# Side-chain substitutions in a nanobody designed against a lectin

The target, a lectin from Pentapetalae: MEYSHEHRDGHSNPHRKAESSHVEVDPNHQGSFKVPIKALNIIWGNDPRFWQLISLSEEETQLTGFKDGAVLLQVNWIEVTGKVISSNFSKEAPASKYEIYYIVKFKVDAFGWHSVPIKFKVRINGEETVKSMNLESYREKNDVWHEIPGGEFSVVNESTAGNVEFGVFEVESDWWKGGMVLAGIKIKPKVDY

The starting nanobody, numbered sequentially along its chain: EVQLVESGGGVVQPGGSLRLSCAASGFTFRRNPMYWYRQAAGIERELIASISVLGSTDYVDSVKGRFTISRDNSENTMYLQMNSLRAEDTGLYYCARIRLSRSLSPESNTYWGQGTLVTVSS

All structures and effects described here came from computation, and none from experiment.

## The CDR3 loop

Trial 1 introduced R99G and R102L into the binder's CDR3, and predicted affinity fell sharply. R102 had formed a salt bridge with target E79 and lain against W77, whereas R99 had only grazed target N76 and D174. The variant could not be placed reliably. Leucine cannot pair with a carboxylate and glycine may loosen the loop, so either could have contributed.

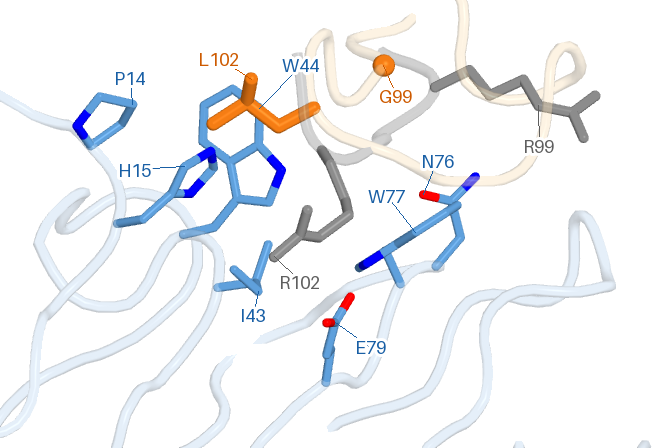
R102L and R99G laid onto the earlier design's pose, with old side chains gray, new ones orange and target residues, including W77 and E79, blue. Each close-up shows one of several predicted models, with close polar atoms joined by dashes; some don't hold up in repeat predictions, and the text doesn't count them.

Trial 2 paired I98E with R102L in CDR3, and predicted binding was reduced. I98 had rested against target F50 and W176, an aromatic surface that probably suits a charged glutamate poorly. Again no dependable pose emerged, and this possible cost could not be separated from the loss of R102.

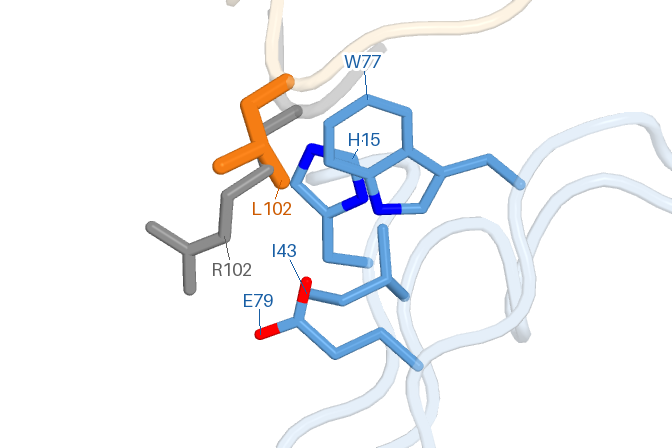
R102L beside target H15, I43, W77 and E79.

In trial 3, the CDR3 substitutions L100P and S103E were predicted to be very harmful. L100 had nestled among target W44, F50, V75, W77 and W176, its backbone hydrogen-bonded to N76, while S103 had made little contact. The new pose was uncertain, but proline is shorter than leucine and lacks a backbone NH, so it may have disturbed both packing and bonding.

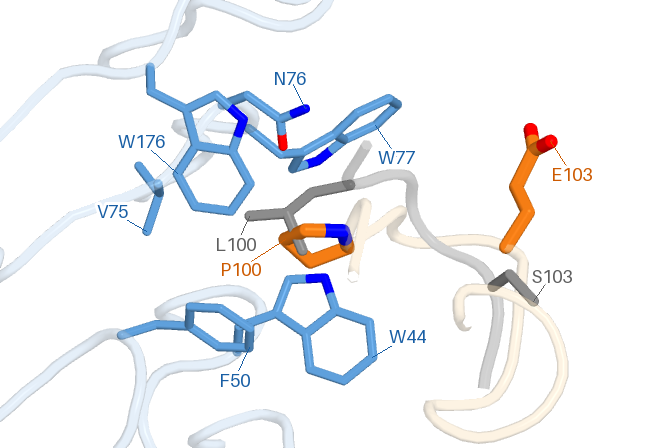
L100P and S103E with target W44, F50, V75, N76, W77 and W176.

Trial 4 combined L54T in CDR2 with L100K in CDR3, and predicted affinity was lower. T54 still touched target F111 but not D109. K100 retained target W77 but otherwise turned away from the hydrophobic cluster, hydrogen-bonding to the backbone of V171 and E172. Those polar contacts may have been a poor exchange for leucine's packing. The starting design remained the current lead.

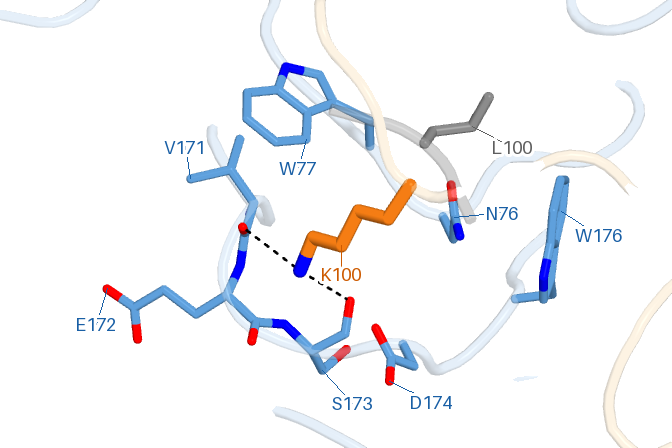
L100K among target W77, V171, E172, S173 and W176.

## Around target Q74 and P14

Trial 5 made S52M in CDR2 and L104V in CDR3, and predicted affinity rose. S52 had scarcely reached target Q74, whereas the longer methionine lay against both Q74 and F111. V104 settled onto target P14 and H15, which leucine had only brushed. Closer packing at either site could explain the gain, and both substitutions were carried into the current lead.

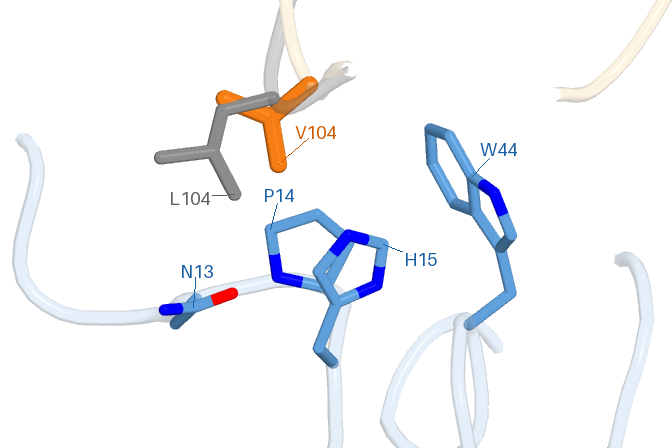
L104V next to target N13, P14, H15 and W44.

In trial 6, P33R and Y35H in CDR1 were expected to reduce affinity. R33 touched target Q74 and W176 as proline had, but H35 lost tyrosine's hydrogen bond to Q74 and found no lasting partner. The binder shifted, gaining CDR1 contacts with target D174, W175 and W176 while losing the salt bridge from its R99 to D174. The gains apparently did not offset the losses.

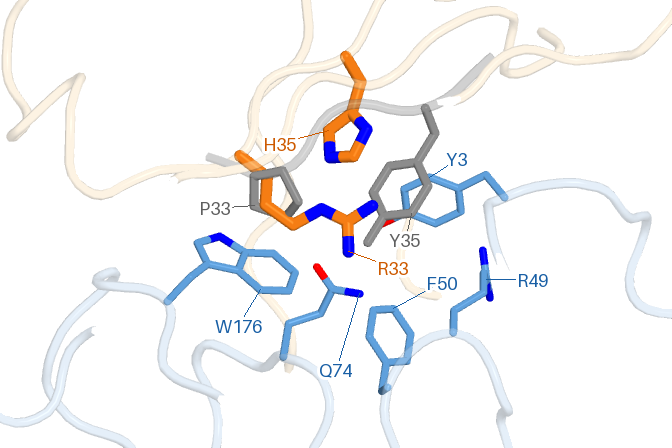
P33R and Y35H with target R49, F50, Q74 and W176.

Trial 7 tested P33S in CDR1 with L54V in CDR2, and predicted affinity was much lower. S33 replaced packing against target Q74 with a hydrogen bond and stayed on W176, while V54 preserved the contact with target F111. These modest changes did not explain so large a drop. Elsewhere, despite some new contacts, binder R99 again lost its salt bridge, suggesting that the rigid P33 helped position the loops.

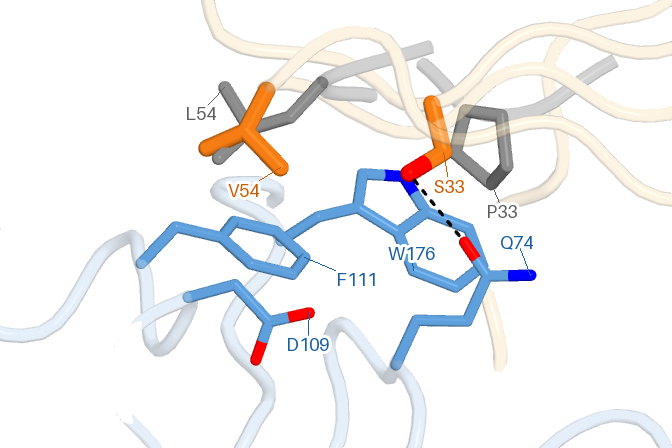
P33S and L54V near target Q74, D109, F111 and W176.

## Target W175, W176 and the surrounding surface

Trial 8 brought R31N into CDR1 and I98P into CDR3, and predicted binding was greatly improved. R31 had leaned on target W175; N31 kept that contact, added W176 and hydrogen-bonded to its backbone. P98 sat against target W176, whereas isoleucine had touched F50. Binder V53 and S103 also gained backbone hydrogen bonds to target Q74 and H15, respectively. A short amide and a rigid ring may have fitted more closely around the tryptophans, though neither was tested alone. Both entered the current lead.

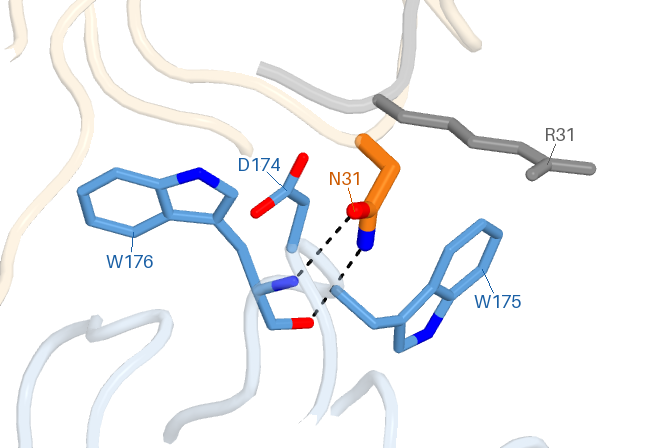
R31N beside target D174, W175 and W176.

With V53P in CDR2 and S105A in CDR3, trial 9 saw predicted affinity fall steeply. P53 stayed against target F111 but lost valine's backbone hydrogen bond to Q74, and the binder moved. Binder residue 105 only skimmed target W44 in either form. Proline's inability to donate a backbone hydrogen bond was a plausible, though unisolated, cause.

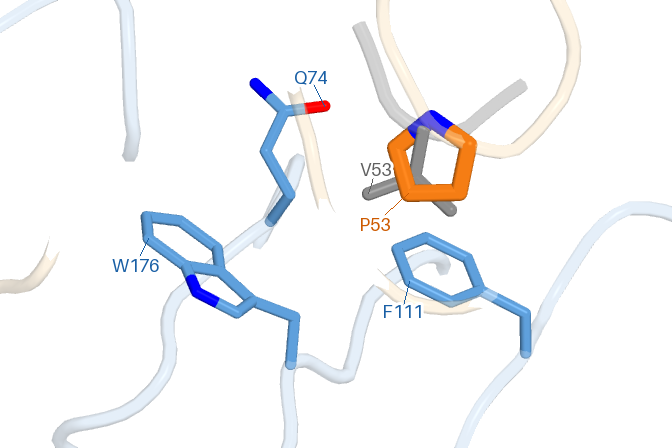
V53P with target Q74, F111 and W176.

Trial 10 joined N32W in CDR1 to R102N in CDR3, a pair predicted to be harmful. W32 exchanged a hydrogen bond to target W176 for packing against D174 and W176. Its bulk may have displaced binder N31, which lost its own hold on that tryptophan. N102 retained the contacts with target H15 and W77 but, being neutral, gave up the salt bridge to E79.

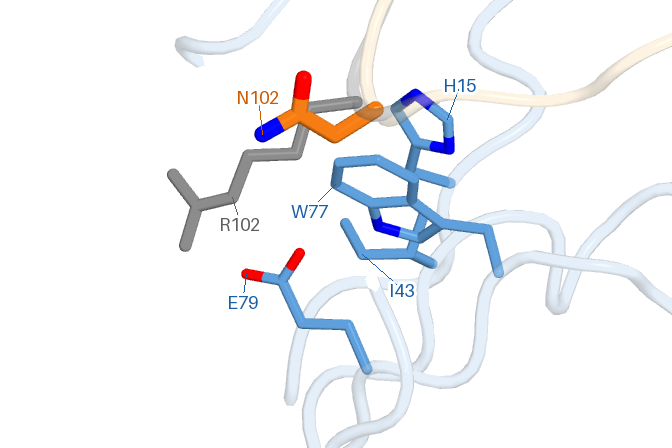
R102N near target H15, I43, W77 and E79.

## Around target R49, F50 and W77

Trial 11 introduced P33L in CDR1 and L54R in CDR2, and predicted affinity fell. L33 touched target F50 instead of Q74 while staying on W176. R54 kept target F111 but lost D109, despite their opposite charges. Binder V53 lost its bond to target Q74, and binder P98 left target W176, perhaps because the larger side chains unsettled their neighbours.

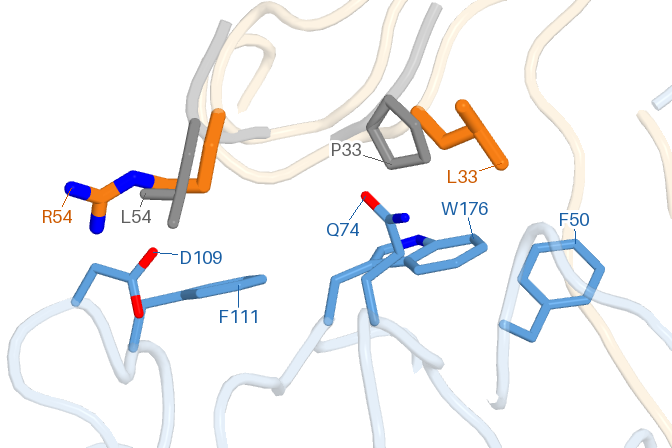
L54R and P33L among target F50, Q74, D109, F111 and W176.

In trial 12, Y35R in CDR1 and S101I in CDR3 were expected to reduce affinity. Y35 had lightly touched target R49 and F50, and its replacement put a positive charge close to that arginine. I101 kept serine's backbone bond to target W44 and its packing against W77. Charge repulsion was therefore a likely explanation, although a cost from isoleucine could not be excluded.

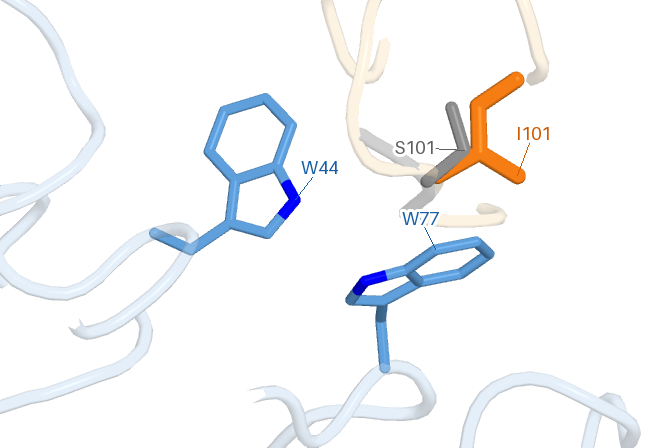
S101I alongside target W44 and W77.

Trial 13 made M52N in CDR2 and L100E in CDR3, and predicted binding was greatly reduced. N52 hardly reached target Q74, where methionine had packed. E100 lost target W44, F50, V75 and W176, along with the backbone bond to N76, and the pose changed. As with lysine earlier, a charged side chain seemed ill suited to this cluster, where burial would mean shedding bound water.

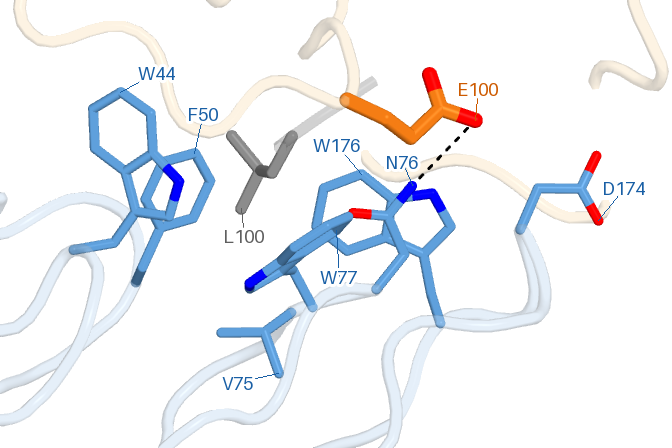
L100E with target W44, F50, V75, N76 and W176.

## Target F111, D174 and W44

Trial 14 combined N31D in CDR1 with L54G in CDR2, and predicted affinity was lower. In a shifted pose, D31 left target W175 and W176 for F111, possibly repelled by nearby D174. G54, lacking a side chain, lost leucine's contacts with target D109 and F111. Binder R97 and Y111 gained hydrogen bonds to target D174, but the salt bridge from binder R99 disappeared.

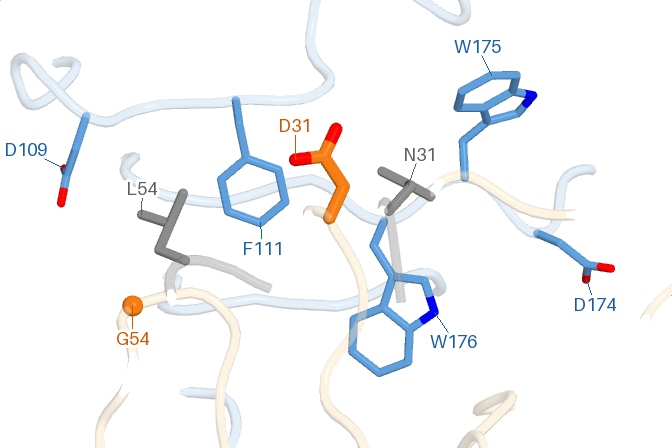
N31D and L54G near target D109, F111, D174, W175 and W176.

In trial 15, P33L in CDR1 and R97K in CDR3 were predicted to be very harmful. K97 formed a salt bridge with target D174, which R97 had only grazed. However, L33 lost contact with target Q74, and binder V53 lost its backbone bond there, as in the earlier P33L variant. The recurrence suggested a structural role for proline, but the contacts did not account for the size of the drop.

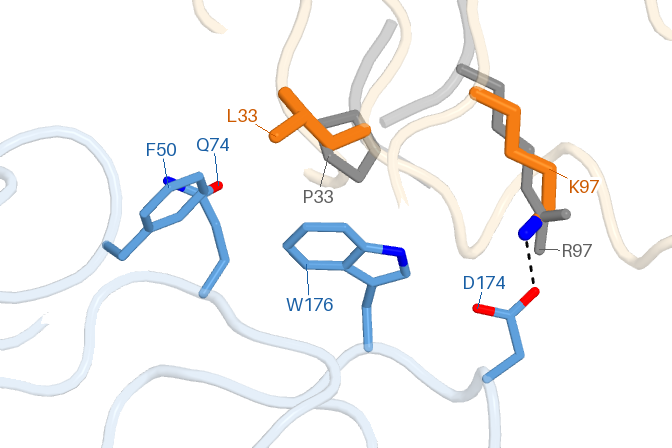
P33L and R97K with target F50, Q74, D174 and W176.

Trial 16 paired L54I in CDR2 with P106L in CDR3, and predicted affinity was higher. I54 held target F111 but not D109, and L106 lay against target W44 as proline had. Binder M52 gained contact with target L73, while binder S103 lost its bond to target H15. A better hydrophobic fit was possible, though the contacts gave no clear explanation. Both substitutions were kept.

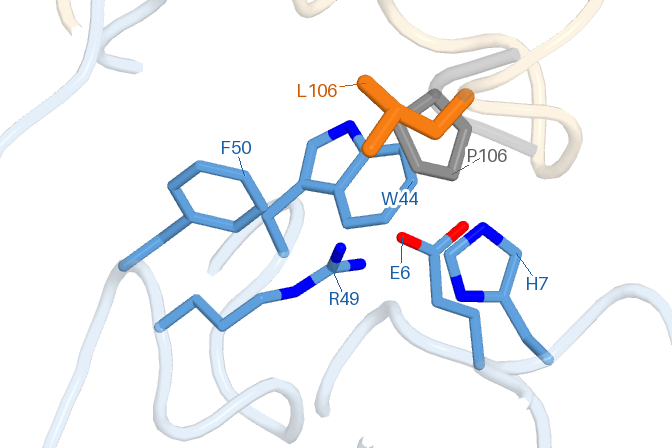
P106L beside target W44, R49 and F50.

## The interface as a whole

The best design carried R31N, S52M, L54I, I98P, L104V and P106L. Its interface was modelled with confidence, and its predicted affinity was far higher than that of the starting nanobody.

Its sequence: EVQLVESGGGVVQPGGSLRLSCAASGFTFRNNPMYWYRQAAGIERELIASIMVIGSTDYVDSVKGRFTISRDNSENTMYLQMNSLRAEDTGLYYCARPRLSRSVSLESNTYWGQGTLVTVSS

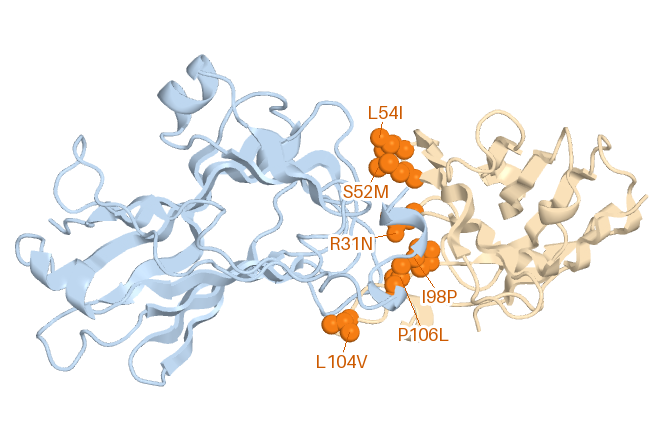
The whole final complex, with the target pale blue, the binder pale orange and side chains that differ from the start as orange spheres.

Because substitutions came in pairs, preferences at single positions remained inferences. In CDR3, the predictions favored a hydrophobic L100 among target W44, F50, V75 and W176, flanked by positive R99 and R102 paired with target D174 and E79. Nonpolar P98, V104 and L106 covered target W176, P14 and W44, respectively.

In CDR1, they favored small neutral amides at 31 and 32 for hydrogen bonding to target W176, followed by proline at 33. In CDR2, they favored methionine at 52 against target L73 and Q74, and branched hydrophobic residues at 53 and 54 against target F111, with the backbone at binder position 53 free to bond to Q74.

The predictions disfavored binders with charge or proline at 100, glutamate at 98, proline at 53, a bulky residue at 32, a positive charge at 35 facing target R49, or a replacement for P33 or R102.